Researcher: The binder covers a patch of strands and adjoining loops on UPF0235 protein MJ0618, from Methanocaldococcus jannaschii.

The target sequence is: MIEKIIKESREGVLIDIDVQANAKKNEIVGINEWRKRLSIKIKAPATEGKANKEIIKFFKEIFKKDVEIVSGKLNPQKTVLIGDIKKDEVIEILKRYL

The starting minibinder, 89 residues long, is: SFERFLERLREFAKVAITEADAEPGVPEMEELRRLAEKILEEIDSGGIDERKLLRLAEEFREALKKSGQFSSRVIEAIEEAIEELRRRQ

Backbone model:
Amino acid sequence: MIEKIIKESREGVLIDIDVQANAKKNEIVGINEWRKRLSIKIKAPATEGKANKEIIKFFKEIFKKDVEIVSGKLNPQKTVLIGDIKKDEVIEILKRYL
Amino acid sequence: SFERFLERLREFAKVAITEADAEPGVPEMEELRRLAEKILEEIDSGGIDERKLLRLAEEFREALKKSGQFSSRVIEAIEEAIEELRRRQ
């Protein structure tokens, strides 16, 4: 399940996400099985700069690694890179929230 | 090695397909998807036509740039693959 929303990268692991901005708190909501994306809520406004910064902060706190948005910069559907981490480790960490 | 650049093309072709799937019916994203699929097909063909792959990669780079959706990391990786393909011609 989690395997369908993550991909290995030379530099780490890619996670496909779907973002709801303007939330009360940052949280992982669950996996949208049909869209194959990790659904998250982000406490920042929908303007790309602010939500994107908060997304990076949120995943840095979870994974303790460098984070970059590699695609979907202007859309709620995004792909993030978690640097210098293995697929199995990402799976184990995400299970704590799912 | 050349394989390193092929793996980068594969990686970001897959990312582009994921992005295009999020935007169904958008002509620019349909073209991006088409280019990404052709790149994957060529890389996985068992006998890569490097001239064709170079042409596809150049078109893909322009489609990625036009979309405004992809980080410089993605664009630079595709540029590096293009440079390597050109050296091999």

Modeller: The structures and binding effects discussed here are all computed, not measured.

Researcher: In the binder's first helix, Glu11 hydrogen-bonds to target Ser9 and touches target Leu14. Its loop residue Phe70 rests on target Ser71, and Arg73, in the fourth helix, forms salt bridges with target Glu11 and Glu68. What happens with glutamine in place of Glu11, tyrosine in place of Phe70 and serine in place of Arg73?

Modeller: That variant is predicted to bind far worse than the start, with no reliable placement on the target. Serine cannot replace arginine's charge pairing, a plausible cause, though the substitutions are not separated.

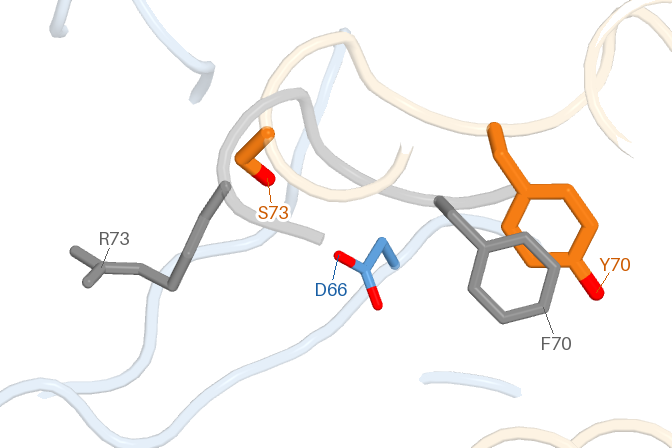
Serine in place of Arg73 and tyrosine in place of Phe70, binders superimposed, with target Asp66; old side chains are gray, new ones orange and target residues blue. In every panel, a dashed line is a polar contact in that particular model; the text counts only contacts that most of the models share.

Researcher: What about tyrosine in place of Glu11, aspartate in place of Ala22, leucine in place of Gln69 and glutamate in place of Val74? Ala22 touches target Gln77, Gln69 hydrogen-bonds to the target backbone from Gly72 to Leu74, and Val74 meets target Val70.

Modeller: Predicted affinity falls sharply, and no clear binding arrangement emerges. Putting a charge against the nonpolar target Val70 may contribute.

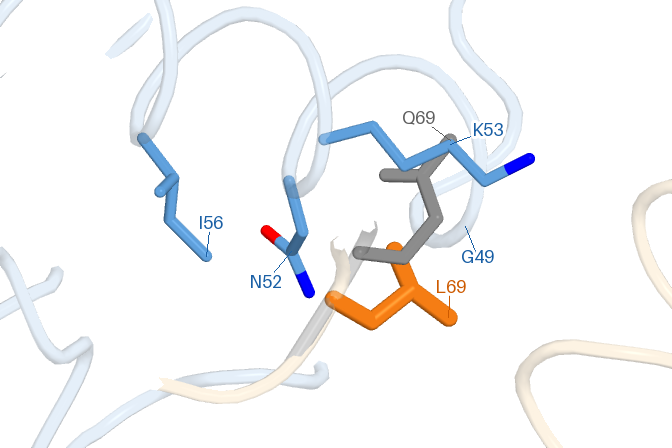
Leucine in place of Gln69, binders superimposed, with target Gly49, Asn52, Lys53 and Ile56.

Researcher: Along the first helix, take tyrosine in place of Val15, glutamine in place of Glu19 and threonine in place of Ala22. Val15 grazes target Leu14 and Ser71, while Glu19 hydrogen-bonds to the target's Asn75 and Gly72 backbone.

Modeller: The calculation strongly disfavors this set and leaves the binder's position uncertain. Tyrosine may be too bulky for valine's space, but that is an inference.

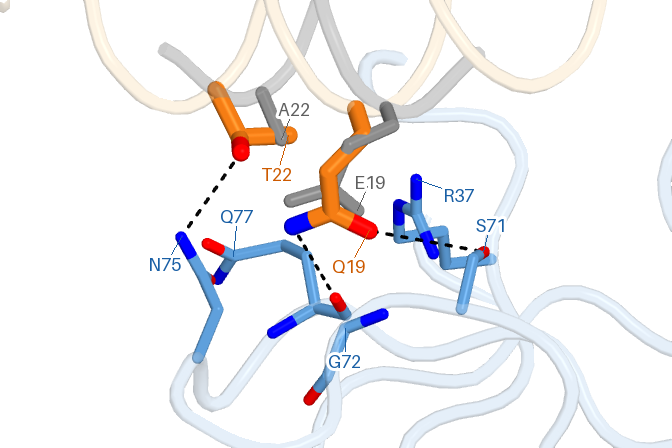
Glutamine in place of Glu19 and threonine in place of Ala22, with target Arg37, Ser71, Gly72, Asn75 and Gln77.

Researcher: And arginine in place of Glu19, with glutamate in place of Gln69? Both old residues contact the target loop around Gly72.

Modeller: Predicted affinity rises greatly, making this the current lead. Arg19 lies against target Asn75, and Glu69 keeps the backbone pairing with target Gly72 and Lys73. Some hydrogen bonds disappear, including binder Glu23's to target Asn75, so the contacts do not explain the gain. Possibly an acid at position 19 is costly to shield from water.

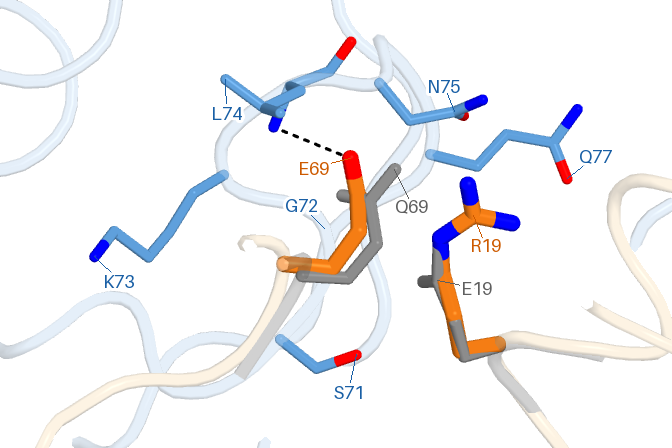
Glutamate in place of Gln69 and arginine in place of Glu19, with target Ser71 through Asn75 and Gln77.

Researcher: On that lead, consider asparagine in place of Glu11, glutamine in place of Arg19 and alanine in place of Glu69. The old residues touch target Ser9, Asn75 and Leu74, respectively.

Modeller: Together they are expected to hurt badly, and the complex has no dependable geometry. Alanine has no side-chain group to hydrogen-bond with the target loop, which could be part of the reason.

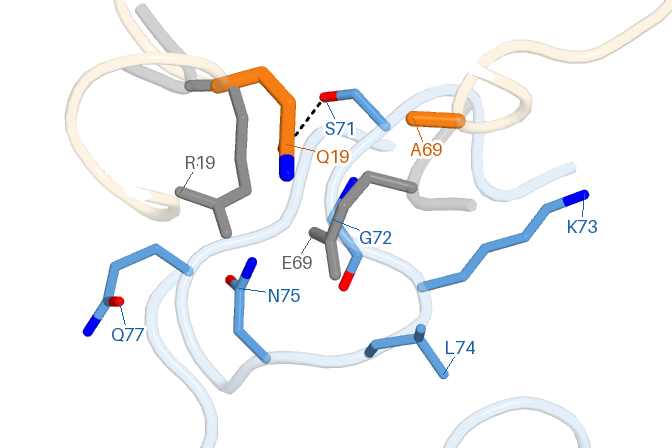
Alanine in place of Glu69 and glutamine in place of Arg19, with target Ser71 through Asn75 and Gln77.

Researcher: Binder Arg4 sits against the like-charged target Arg10, and Thr18 has a backbone hydrogen bond to target Arg37. How about glutamate in place of Arg4, and asparagine in place of both Thr18 and Phe70?

Modeller: The variant is predicted to bind far worse than the current lead, without a settled docking position. Glutamate should complement target Arg10, but losing the binder's aromatic ring against target Ser71, or adding helix-unfriendly asparagine, may outweigh that.

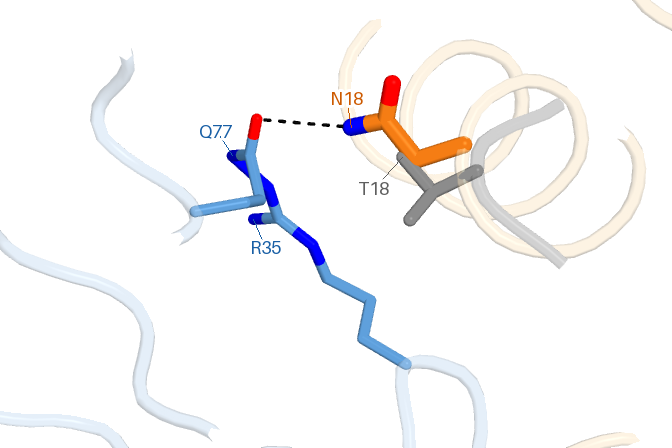
Asparagine in place of Thr18, binders superimposed, with target Arg35 and Gln77.

Researcher: What of proline in place of Arg19 and isoleucine in place of Val74, at the contacts with target Asn75 and Val70?

Modeller: The modelled interface deteriorates severely. Ile74 still meets target Val70, but Pro19 only brushes the target loop, and the first helix loses packing against target Ser9 and Gln77 despite new hydrogen bonds elsewhere. Proline lacks a backbone amide hydrogen and probably distorts that helix.

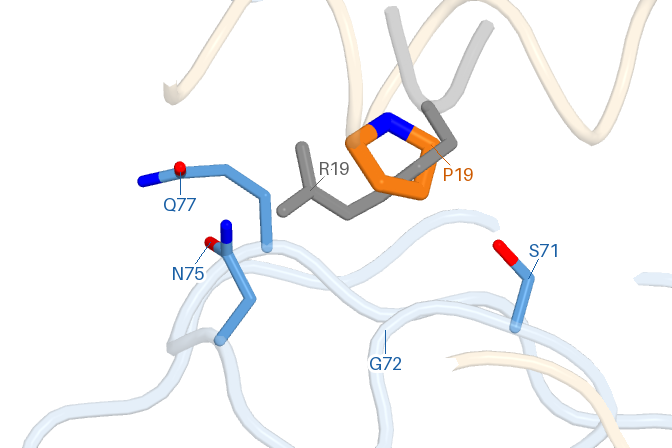
Proline in place of Arg19, with target Ser71, Gly72, Asn75 and Gln77.

Researcher: Binder Ser71 hydrogen-bonds to target Glu68 and pairs backbones with target Val70. Suppose we have tyrosine in place of Ser71 and phenylalanine in place of the salt-bridging Arg73.

Modeller: That pair is heavily disfavored by the calculation, which finds no convincing bound arrangement. Bulky, uncharged rings likely suit the target's acidic Glu11 and Glu68 poorly.

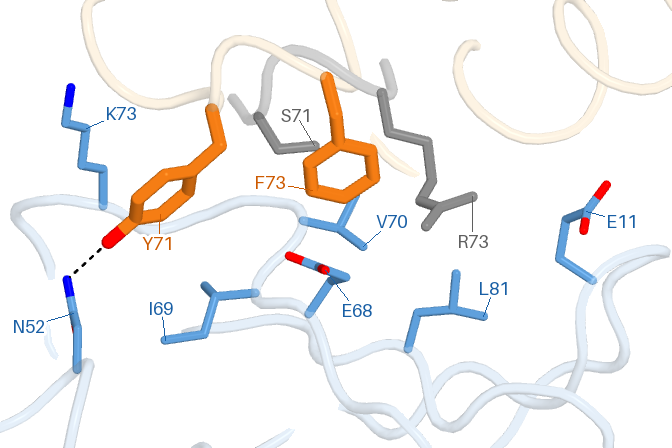
Tyrosine in place of Ser71 and phenylalanine in place of Arg73, with target residues including Glu11, Glu68, Val70 and Leu81.

Researcher: How about aspartate in place of Glu11, by target Ser9 and Leu14, plus glutamine in place of both Arg19 and Glu69, along the target's Gly72 loop?

Modeller: This is predicted to bind slightly better and becomes the current lead. Asp11 hydrogen-bonds to the backbone of target Arg10. Gln19 bonds to target Ser71 and the backbones of target Gly72 and Gln77. Gln69 regains a bond to the target Lys73 backbone, and binder Glu23 its bond to target Asn75. Glutamine both donates and accepts hydrogen bonds, which may suit this exposed backbone. Gln19 also appears in two strongly disfavored variants, suggesting their other substitutions are responsible.

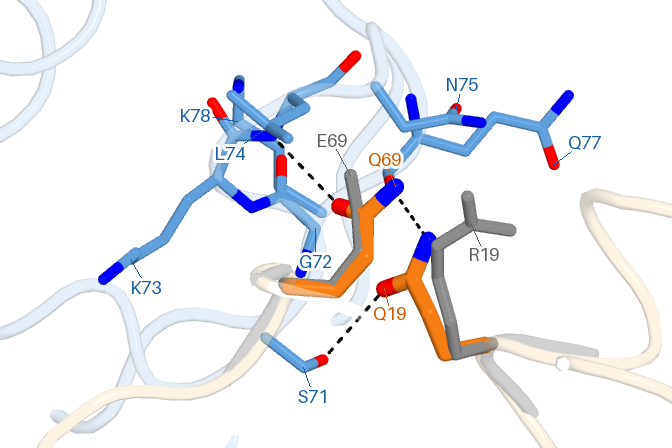
Glutamine in place of Glu69 and Arg19, with target Ser71 through Asn75, Gln77 and Lys78.

Researcher: From there, what does tyrosine in place of that hydrogen-bonding Gln19 do, with threonine in place of Ala22, beside target Gln77?

Modeller: Predicted affinity is about level, so the current lead stays. Tyr19 lies across the target loop and hydrogen-bonds to its Asn75, while Thr22 keeps the contact with target Gln77. Binder Thr18 gains a bond to target Lys7, but Glu23 loses target Asn75. The gains and losses may cancel.

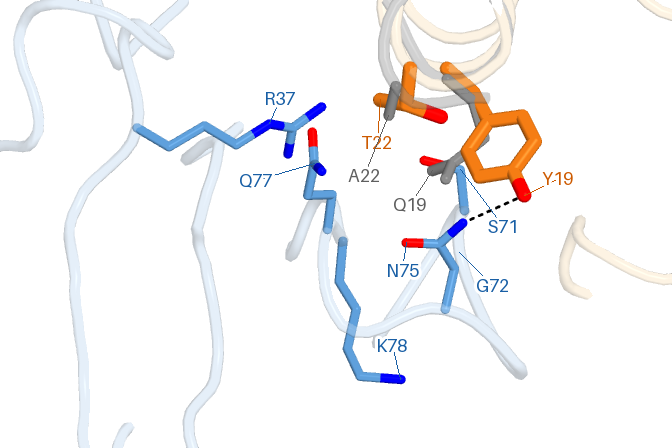
Tyrosine in place of Gln19 and threonine in place of Ala22, with target residues including Ser71, Gly72, Asn75 and Gln77.

Researcher: And glutamate in place of Gln19, at the same target loop, with isoleucine in place of Arg73, which pairs with the two target glutamates and touches target Leu81?

Modeller: Predicted affinity falls steeply. Glu19 bonds to target Gly72 and Asn75 but not to the target's Ser71 or Gln77. Ile73 merely touches target Glu68, with both salt bridges gone. Either loss could matter.

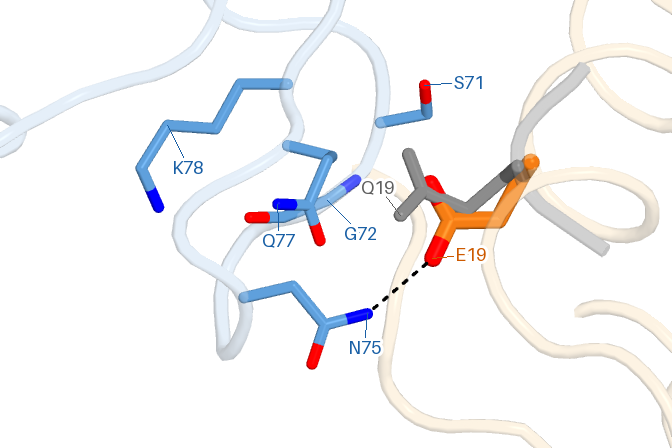
Glutamate in place of Gln19, with target Ser71, Gly72, Asn75, Gln77 and Lys78.

Researcher: Take glutamate in place of both Asp11 and Thr18, and arginine in place of Pro24. Asp11 contacts target Ser9 and Arg10, Thr18 contacts target Arg37, and Pro24, in a loop, has no consistent partner.

Modeller: The variant is predicted to bind worse. Binder Glu11 lies near target Glu11, and Glu18 near target Asp16, so charge repulsion is a likely cause. Arg24 finds no lasting contact, and binder Glu7 loses its salt bridge to target Arg10.

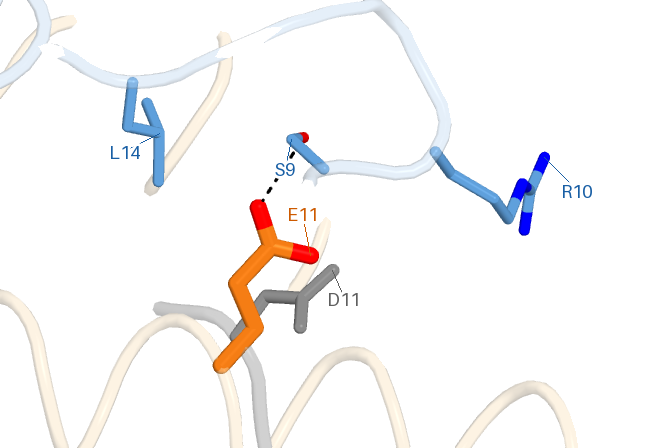
Glutamate in place of Asp11, with target Ser9, Arg10 and Leu14.

Researcher: What about isoleucine in place of Lys14, valine in place of Leu32, methionine in place of Glu37 and valine in place of Ile78? None of these helical residues steadily touches the target.

Modeller: They are expected to help slightly, and all carry forward into the current lead. Only Ile14, in the first helix, gains a contact, with target Lys7. Replacing a positive charge with a nonpolar group there is plausibly useful, though its effect is not isolated.

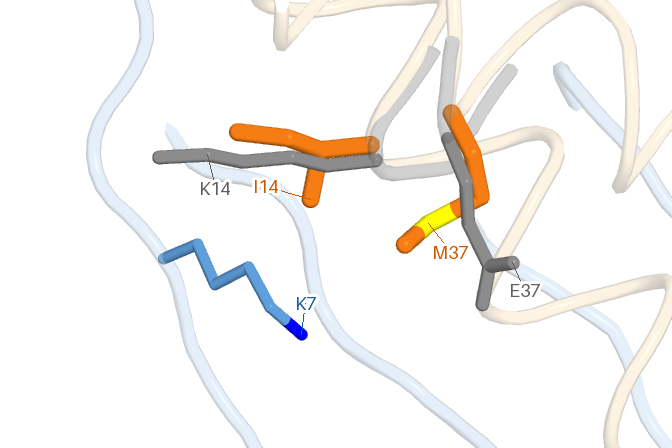
Isoleucine in place of Lys14 and methionine in place of Glu37, with target Lys7.

Researcher: Binder Phe12 leans on target Glu11, and Gln69 bonds to the target loop's backbone. How does lysine in place of Phe12 fare, with phenylalanine in place of Gln69?

Modeller: The calculation disfavors it by a wide margin and cannot place the binder reliably. Phenylalanine cannot make glutamine's side-chain hydrogen bonds, and removing the ring at position 12 may loosen the first helix's packing.

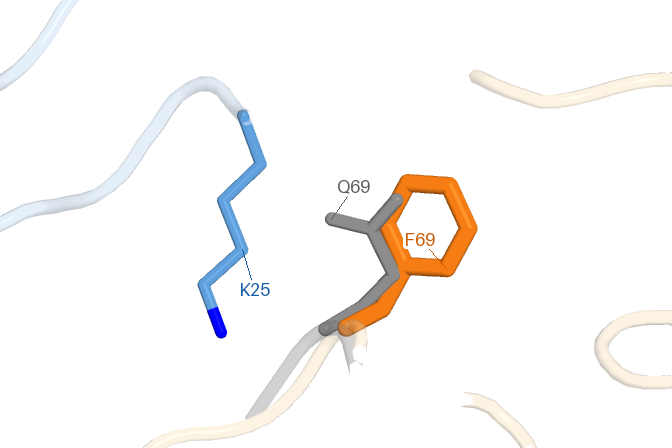
Phenylalanine in place of Gln69, binders superimposed, with target Lys25.

Researcher: And leucine in place of both Ala22, against target Gln77, and Gln69, against target Gly72 and Leu74?

Modeller: Predicted binding is far worse, with no trustworthy bound structure. Leucine may crowd position 22, and at 69 its side chain offers the target backbone no polar partner.

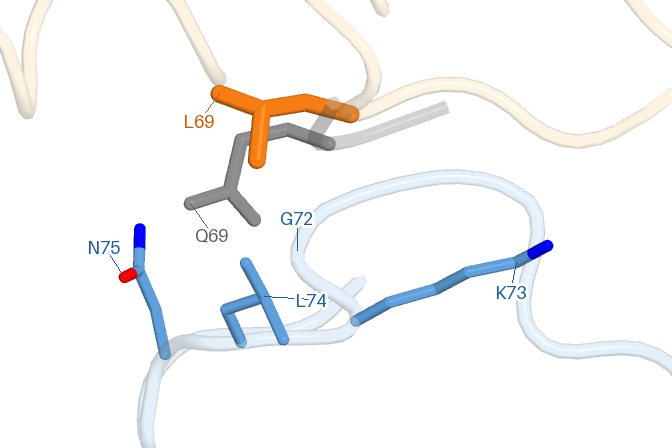
Leucine in place of Gln69, with target Gly72, Lys73, Leu74 and Asn75.

Researcher: Which design comes out best overall?

Modeller: The one that differs from the start by Asp11, Ile14, Gln19, Val32, Met37 and Val78. It is predicted to bind far better than the start, with a confidently modelled interface.

Its sequence is: SFERFLERLRDFAIVAITQADAEPGVPEMEEVRRLAMKILEEIDSGGIDERKLLRLAEEFREALKKSGQFSSRVIEAVEEAIEELRRRQ

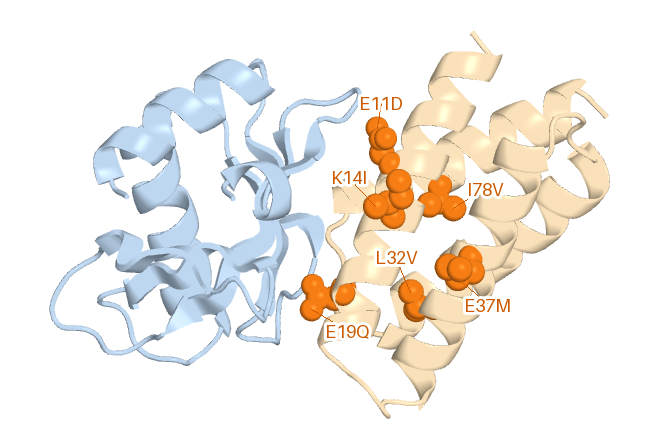
The final complex, with the target pale blue, the binder pale orange and side chains that differ from the start as orange spheres.

Researcher: So what does this target want from a binder?

Modeller: The predictions favor a binder loop, at positions 69 to 71, that pairs backbones with target Val70, Gly72 and Lys73. It carries glutamine or glutamate at 69, then Phe70 and a small, polar Ser71. Beside it, positive Arg73 bridges target Glu11 and Glu68, and nonpolar Val74 covers target Val70.

On the first helix, they favor Glu7 and Arg8 opposite target Arg10 and Glu11, a short aspartate at 11, nonpolar residues at 14 and 15, and a neutral hydrogen-bonding side chain at 19 with a small one at 22. Glutamine with alanine does about as well there as tyrosine with threonine.

Because the substitutions come in groups, the warnings for single positions are inferences. The predictions argue against removing Arg73, making 69 nonpolar, putting proline in the first helix, and extending acidic side chains toward the target's Glu11 and Asp16.